Client: The target is the DUF4189 domain-containing protein from Stenotrophomonas.

Target sequence: MKRRLLDPMRVRGILAFALMMAGVAGAQDAPAGLPPPGTMSAQMPEGVEMFFSMAVSDADQQVSQNMGMSAAEARIRSLQECNGKHKGCVELVTFPLRNHCMGIAVDKKAKPNVRALFVNVAESTKTKPGELAAKSLEQCKAGGGAKCESQNDYCF

Starting minibinder: MLDDIFFNMDKSYLKFMLEYIKSKDPKITKEDVEAVIEAYEDGDIEVEDFTEDKLRELLREIAAELSR

Consultant: Every structure and effect here comes from computational prediction of the interface, with nothing measured.

Client: Does Asn8Asp + Glu38Gln improve predicted binding to the target?

Consultant: No, it's roughly neutral, so the starting design remains the incumbent. Like the asparagine, binder Asp8 rests against target Gln65, but it brings a negative charge near target Glu81. Binder position 38 lets go of target Leu5, and the pose shifts, losing a hydrogen bond to target Arg10.

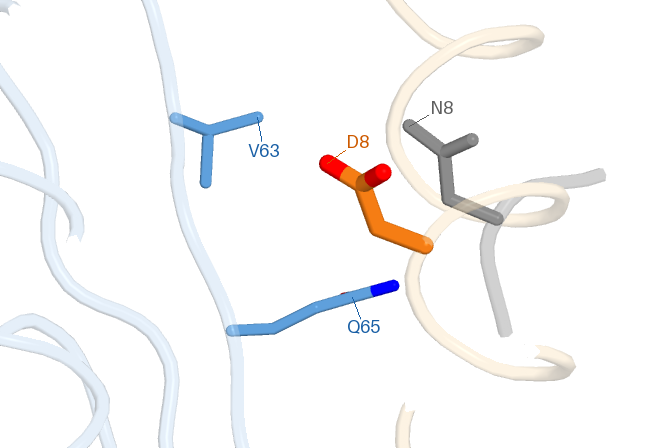
Asn8Asp beside target Val63 and Gln65, with the old side chain gray, the new one orange and target residues blue. Here and below, any dashes link polar atoms that lie close in one sampled model; a bond that most other predictions lack is treated as absent in the text.

Client: Does Glu65Arg + Leu66Arg leave predicted binding intact?

Consultant: Yes, essentially untouched, and the incumbent stays. Binder Glu65 had a backbone hydrogen bond to target Arg10, while Leu66 grazed the target's N-terminal stretch. Neither arginine makes a lasting contact. In the shifted pose, binder Phe6 meets target Met102 and binder Glu19 forms a salt bridge with target Arg77, which may compensate.

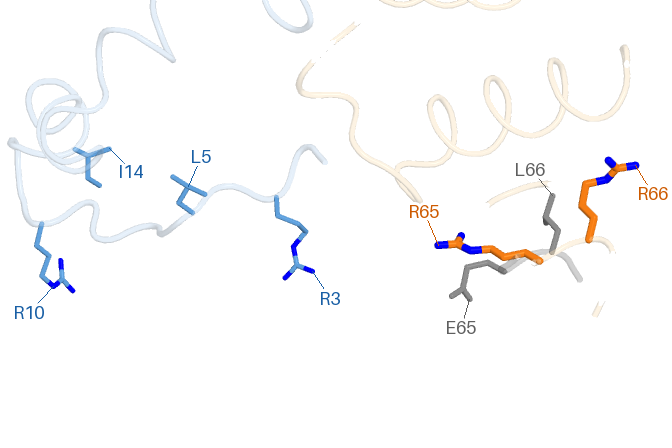
Glu65Arg + Leu66Arg with target Arg3, Leu5, Arg10 and Ile14.

Client: Comment on whether Glu38Ala + Lys54Pro + Glu65Arg favours or disfavours modelled binding.

Consultant: It does neither, so it isn't kept. Binder Ala38 loses target Leu5, which Arg65 now brushes, and position 54 stays off the interface. As the binder shifts, the salt bridge to target Arg77 appears again, while contacts with target Leu117 and Gln43 thin out.

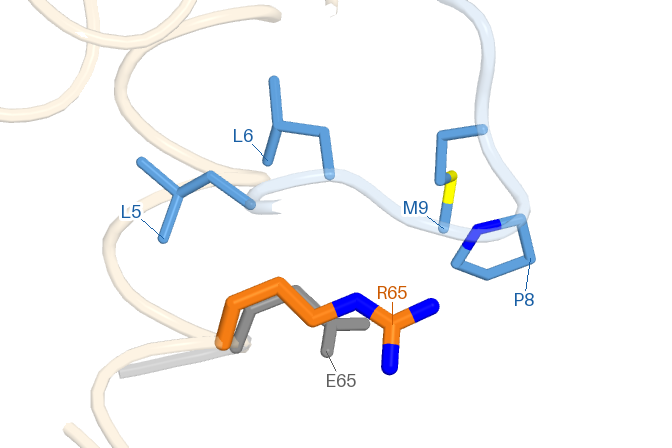
Glu65Arg near target Leu5, Leu6, Pro8 and Met9, with the old binder overlaid on the new pose.

Client: I'm tempted to drop Tyr13Phe + Asp53Glu + Glu61Ala. Would that mean missing a better predicted binder?

Consultant: Yes, keep it; it's predicted to bind better and becomes the incumbent. Binder Tyr13 hydrogen-bonded to the backbone of target Met40 and lay against Met40, Met50 and Met67. Phenylalanine gives up that bond, keeps those neighbours and adds target Gln43 and Met44. This methionine-rich patch may prefer a ring without a hydroxyl. Binder positions 53 and 61 make little or no contact, but the credit belongs to the three substitutions together.

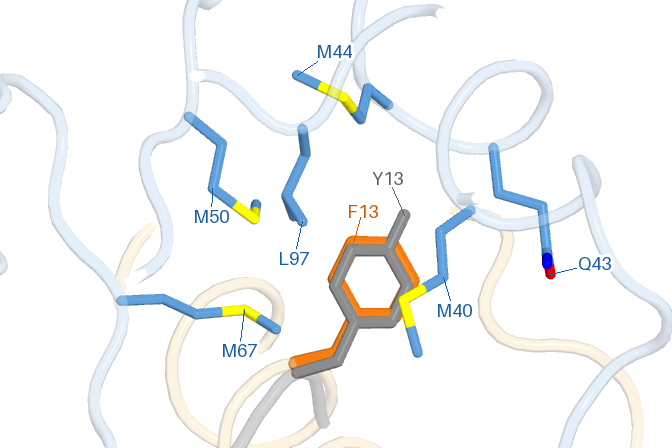
Tyr13Phe among target Met40, Gln43, Met44, Met50, Met67 and Leu97.

Client: Sort Met9Ile + Asp49Thr + Phe50Thr by prediction: stronger binder, weaker binder, or no change.

Consultant: No change, and the incumbent stands. Binder Ile9 keeps target Phe52 and Phe156 but trades Met102 and Tyr154 for Gln65. Both threonines remain by target Gln43, with Thr50 preserving a backbone hydrogen bond that needs no ring. A new salt bridge from binder Glu65 to target Arg10 may offset the lost packing.

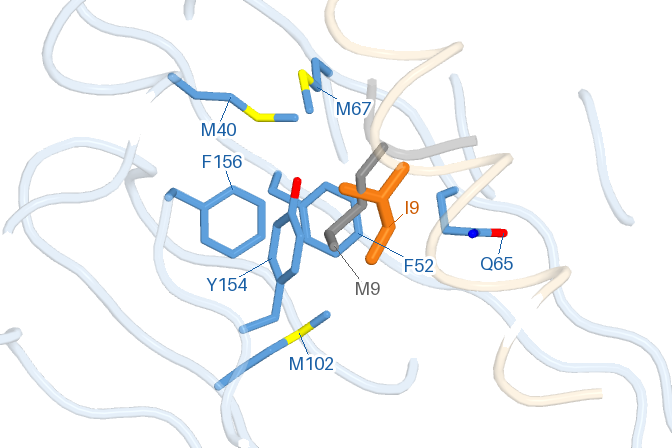
Met9Ile with target Phe52, Gln65, Met102, Tyr154 and Phe156.

Client: Would Asn8Ile + Ile45Lys be a gain or a loss for predicted binding?

Consultant: A loss, and the candidate can't be placed reliably on the target. Binder Asn8 only skimmed target Gln65 and Ile45 had no stable partner, so the old contacts don't explain it.

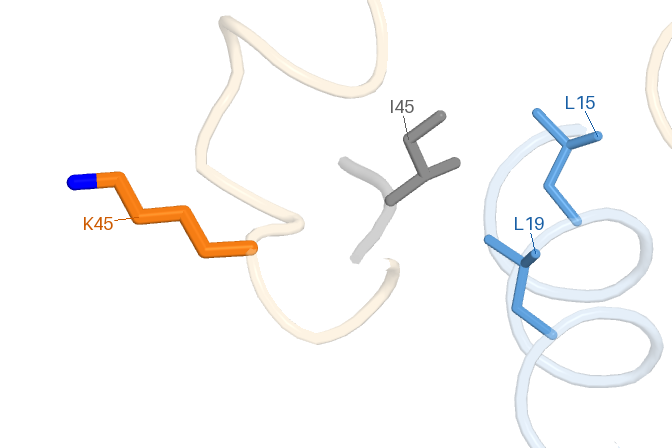
Ile45Lys near target Leu15 and Leu19, with the candidate overlaid on the earlier pose.

Client: Is Phe7Tyr + Gly43Asn + Ile45Thr expected to improve binding?

Consultant: No, it's about neutral and isn't carried forward. Binder positions 7 and 43 don't engage the target before or after, which may be why they tolerate added polarity, and Thr45 just grazes target Leu19. The pose moves, letting binder Ser12 hydrogen-bond to the backbone of target Gln65.

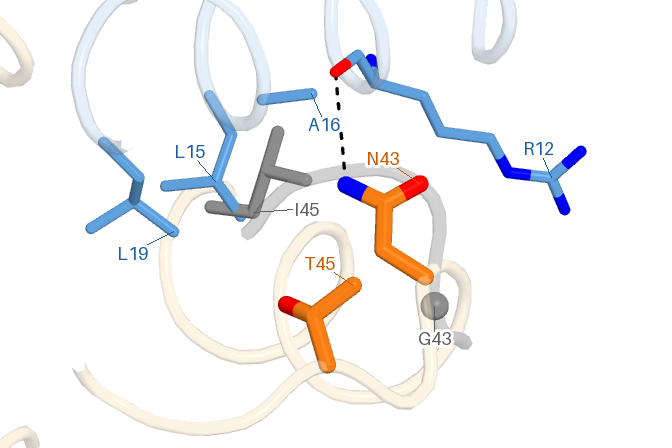
Ile45Thr + Gly43Asn near target Arg12, Leu15, Ala16 and Leu19, with the old binder overlaid on the new pose.

Client: Does modelled binding survive Leu2Lys + Ile5Gln intact?

Consultant: No, it's impaired, and no dependable pose emerges. Binder Leu2 lay against target Ile104, Val106 and Gln151, and binder Ile5 against target Met54, Ile104 and Leu117. That surface is mostly hydrophobic, so a charge and an amide probably cover it poorly.

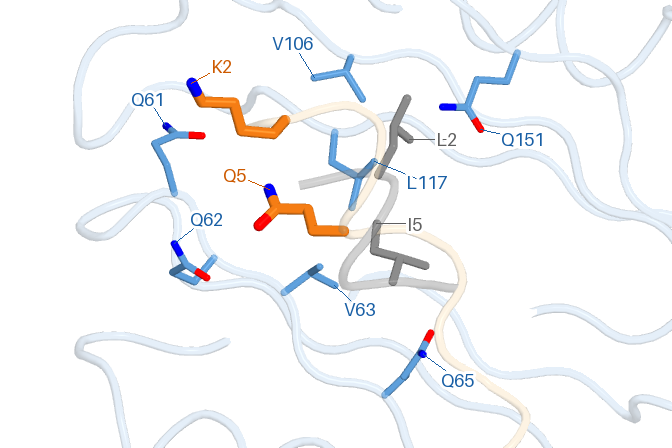
Leu2Lys + Ile5Gln with target Val63, Gln65, Val106, Leu117 and Gln151.

Client: Does Leu2Ala + Ile5Met favour or disfavour predicted binding?

Consultant: It disfavours binding, again leaving the placement uncertain. Both replacements are nonpolar, so hydrophobicity alone seems insufficient around target Ile104 and Leu117. Alanine may be too short, or flexible methionine a poor substitute for branched isoleucine.

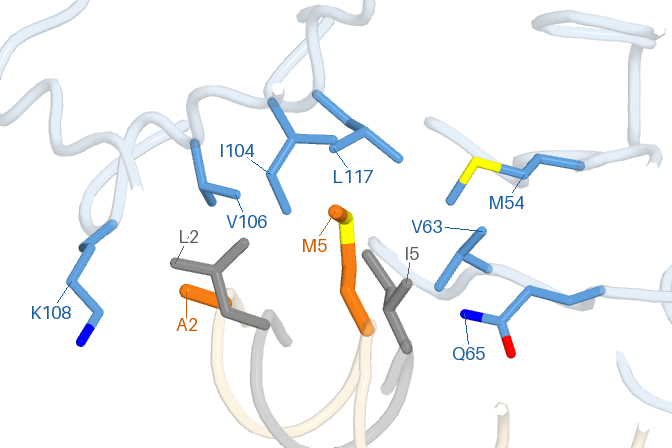
Leu2Ala + Ile5Met with target Met54, Ile104, Val106 and Leu117.

Client: If I drop Leu2Glu + Glu19Gln + Arg68Phe, do I miss a better predicted binder?

Consultant: No, drop it; predicted binding declines. Binder Glu2 still reaches target Val106 and Gln151 but loses Ile104, consistent with a carboxylate suiting that patch less than leucine does. Binder position 19 has no firm contact either way, and Phe68 only brushes target Arg10, though neither can be cleared of blame.

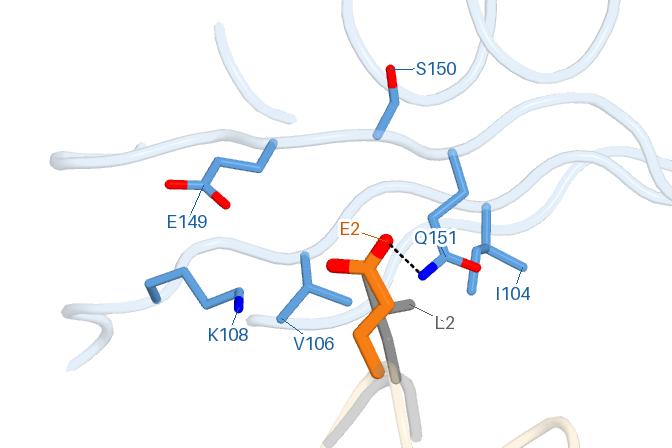
Leu2Glu with target Ile104, Val106, Lys108 and Gln151.

Client: Which predicted bin takes Phe13Pro + Glu46Gln: stronger, weaker, or no change?

Consultant: Weaker, with no trustworthy pose. Binder Glu46 was off the interface, whereas Phe13 nestled among the target's methionines. Proline removes that ring and lacks the backbone hydrogen that helps hold a helix together, making it the likelier cause.

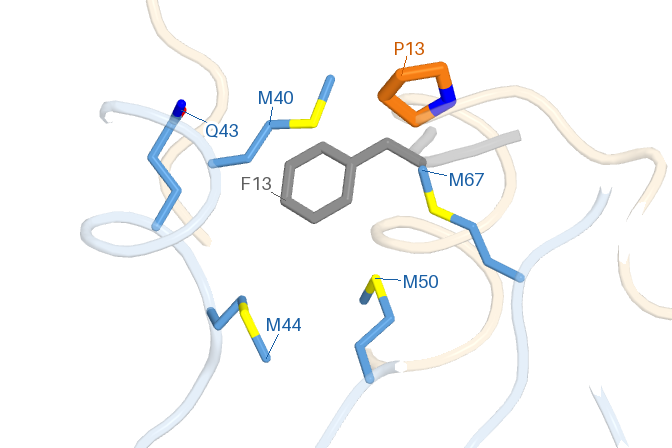
Phe13Pro among target Met40, Gln43, Met44, Met50 and Met67, with the candidate overlaid on the earlier pose.

Client: Would Asn8Arg be a gain or a loss?

Consultant: A predicted loss. Where asparagine only skimmed target Gln65, binder Arg8 leans on it and makes hydrogen bonds with it and the backbone of target Val63. However, the pose shifts and binder Phe13 loses target Met44. The new polar contacts may not repay disturbed packing elsewhere.

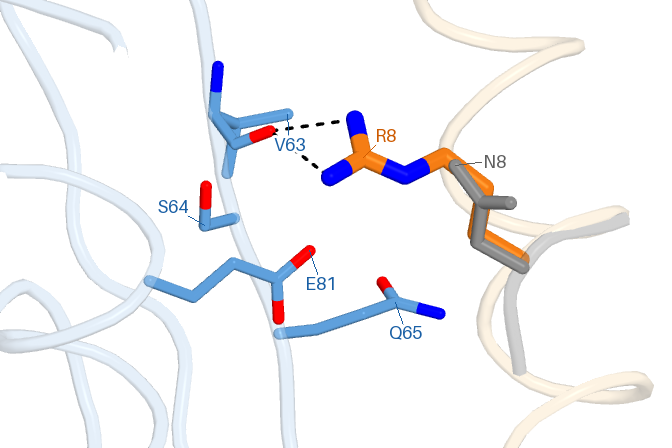
Asn8Arg with target Val63, Ser64, Gln65 and Glu81.

Client: Does Glu48Ile improve computed binding?

Consultant: No, it makes it worse. This binder loop residue moves from target Val24 to Ile14, seemingly a reasonable partner for isoleucine. But in the altered pose binder Phe13 parts from target Gln43 and Met44, so the cost may again lie away from the substitution.

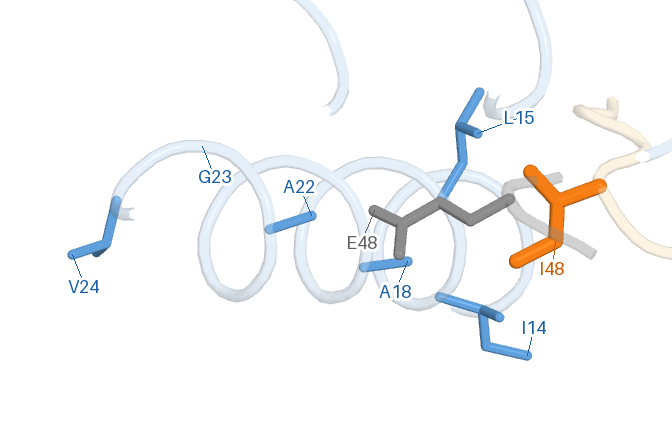
Glu48Ile with target Ile14, Leu15, Ala18 and Val24.

Client: Does Phe7Leu leave predicted binding intact?

Consultant: Yes, practically unchanged, and the incumbent holds. Binder Phe7 had no persistent contact, and leucine only grazes target Gly33. A shift brings binder Phe6 to target Met102 and binder Met9 to target Leu34, without evident benefit.

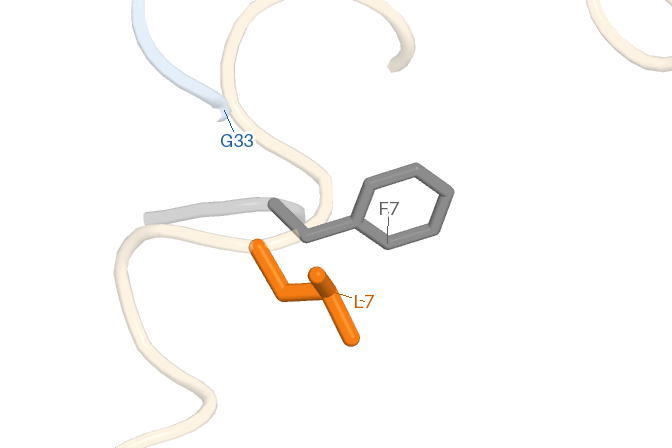
Phe7Leu beside target Gly33.

Client: Comment on whether Asp44Glu favours or disfavours modelled binding.

Consultant: It favours binding, and this candidate becomes the incumbent. Binder Asp44 had no stable contact in the previous incumbent; glutamate, with the same charge and one more methylene, rests on target Val11. Binder Ser12 also gains a hydrogen bond to the backbone of target Gln65, and binder Glu19 a salt bridge with target Arg77. Each of those appeared in neutral candidates, so the extra reach plausibly contributes.

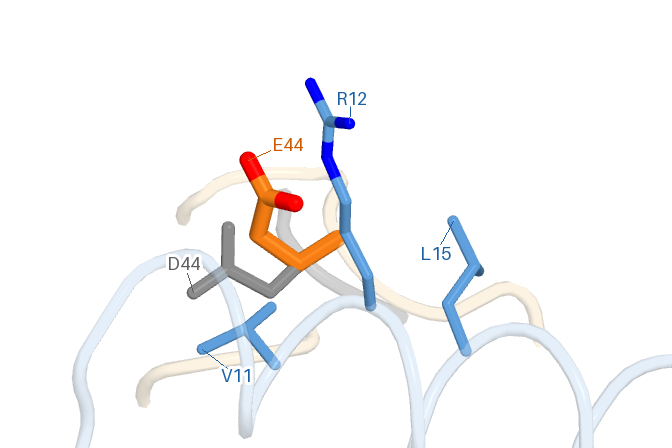
Asp44Glu with target Val11, Arg12 and Leu15.

Client: I'm tempted to drop Ile5Met + Glu44Gln. Would I be missing an improvement?

Consultant: No, drop it; expected binding declines. Binder Gln44 keeps target Val11 and adds Leu15. Binder Met5, though, abandons target Met54, Ile104 and Leu117 and the hydrogen bond to Gln65, merely brushing Gln61 and Val63. Binder Phe6 and Met9 also lose target Tyr154. This suggests that isoleucine's shape helps seat the helix.

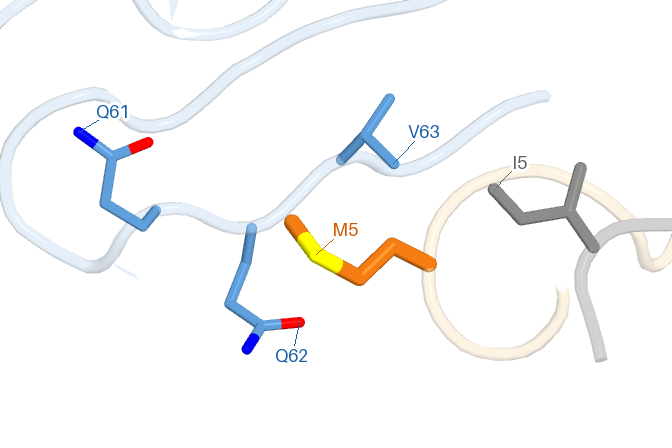
Ile5Met near target Gln61, Gln62 and Val63, with the old binder overlaid on the new pose.

Client: Sort Phe6Val + Glu57Asp by prediction: stronger, weaker, or no change.

Consultant: Weaker. Binder Phe6 spanned target Leu34, Gln151 and Tyr154, and the smaller valine retains only Tyr154. Binder position 57 loses just a faint contact with target Phe17. Reduced packing at position 6 is the likelier cost, despite a new hydrogen bond from binder Asp10 to target Tyr154.

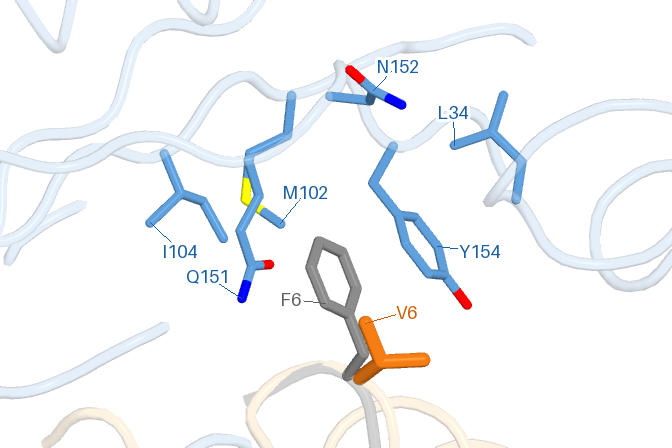
Phe6Val with target Leu34, Ile104, Gln151 and Tyr154.

Client: Would Phe6Ile + Asp10Glu be a gain or a loss?

Consultant: A large predicted gain, giving a new incumbent. Binder Ile6 keeps target Tyr154 and exchanges Leu34 and Gln151 for Ile104, which valine didn't reach. Binder position 10 leaves target Leu34, and the longer glutamate lies against target Met40 and Tyr154, hydrogen-bonding to the tyrosine. The pose shifts: binder Met9 gains target Met40 and Met67, and binder Phe13 gains target Leu97, while contacts with target Met54 and Met102 lapse. The pair seems to reseat the helix, and neither substitution can take sole credit.

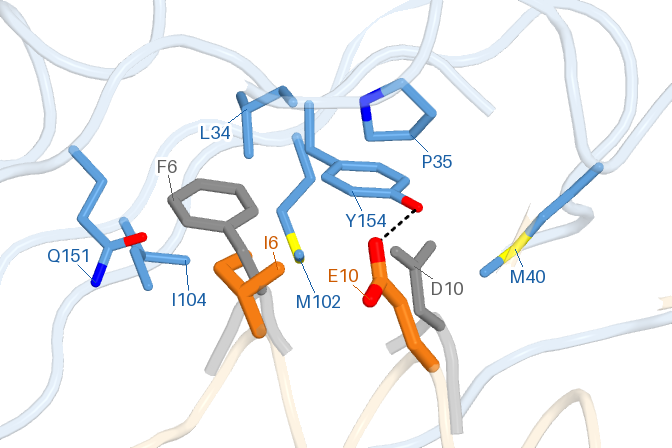
Phe6Ile + Asp10Glu with target Leu34, Met40, Ile104, Gln151 and Tyr154.

Client: Does Glu10Leu improve predicted binding?

Consultant: No, it makes it far worse. Binder Leu10 keeps target Met40, but its side chain cannot hydrogen-bond and it loses target Tyr154 entirely. Binder Ile6 also comes off target Ile104 and Tyr154, and binder Met9 off target Met40. The glutamate appears to be a polar anchor that keeps its hydrophobic neighbours in place.

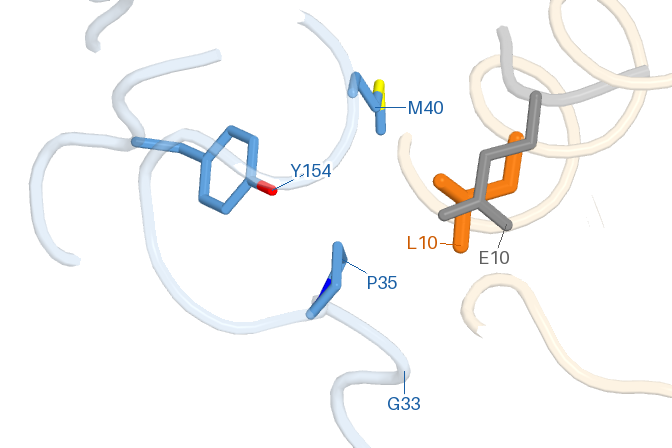
Glu10Leu with target Gly33, Pro35, Met40 and Tyr154.

Client: Which design comes out best overall?

Consultant: The one carrying Phe6Ile + Asp10Glu + Tyr13Phe + Asp44Glu + Asp53Glu + Glu61Ala. It's predicted to bind far better than the start, with a confidently modelled interface.

Its sequence: MLDDIIFNMEKSFLKFMLEYIKSKDPKITKEDVEAVIEAYEDGEIEVEDFTEEKLRELLRAIAAELSR

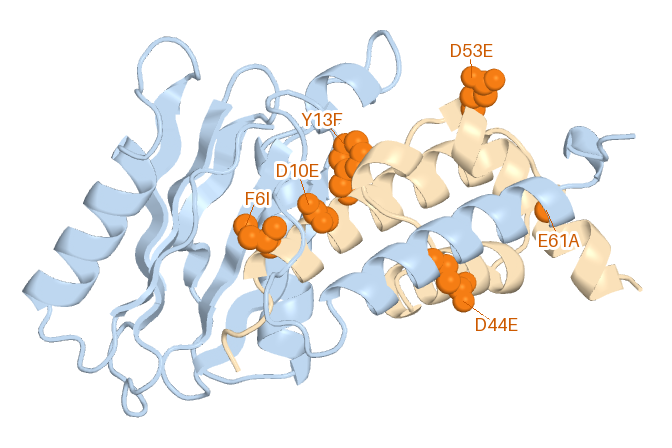
The whole final complex, with the target pale blue, the binder pale orange and side chains that differ from the start as orange spheres.

Client: So what does this target want from a binder?

Consultant: The predictions favour a hydrophobic face along the binder's first helix and the residues just before it. At one end they favour branched aliphatic side chains: binder Leu2 against target Val63 and Val106, Ile5 against target Ile104 and Leu117, and Ile6 against target Ile104 and Tyr154. In the middle, flexible binder Met9 fits among target Phe52, Tyr154 and Phe156, while binder Glu10 supplies the hydrogen bond to target Tyr154.

Further along, aromatic binder Phe13 covers target Met40, Met50 and Met67. Binder Phe16 and Tyr20 extend that face to target Val48 and Met69, though neither was varied, and binder Glu19 pairs with target Arg77. Glutamate is also favoured at binder position 44, although its contact with target Val11 doesn't persist in the final pose.

The predictions argue against leucine at binder position 10, arginine at 8 and isoleucine at 48. Less certainly, because they came with other substitutions, they disfavour charges or alanine at 2, glutamine or methionine at 5, valine at 6 and proline at 13. Across these candidates, keeping the first helix well seated appears to matter more than adding contacts at its edges.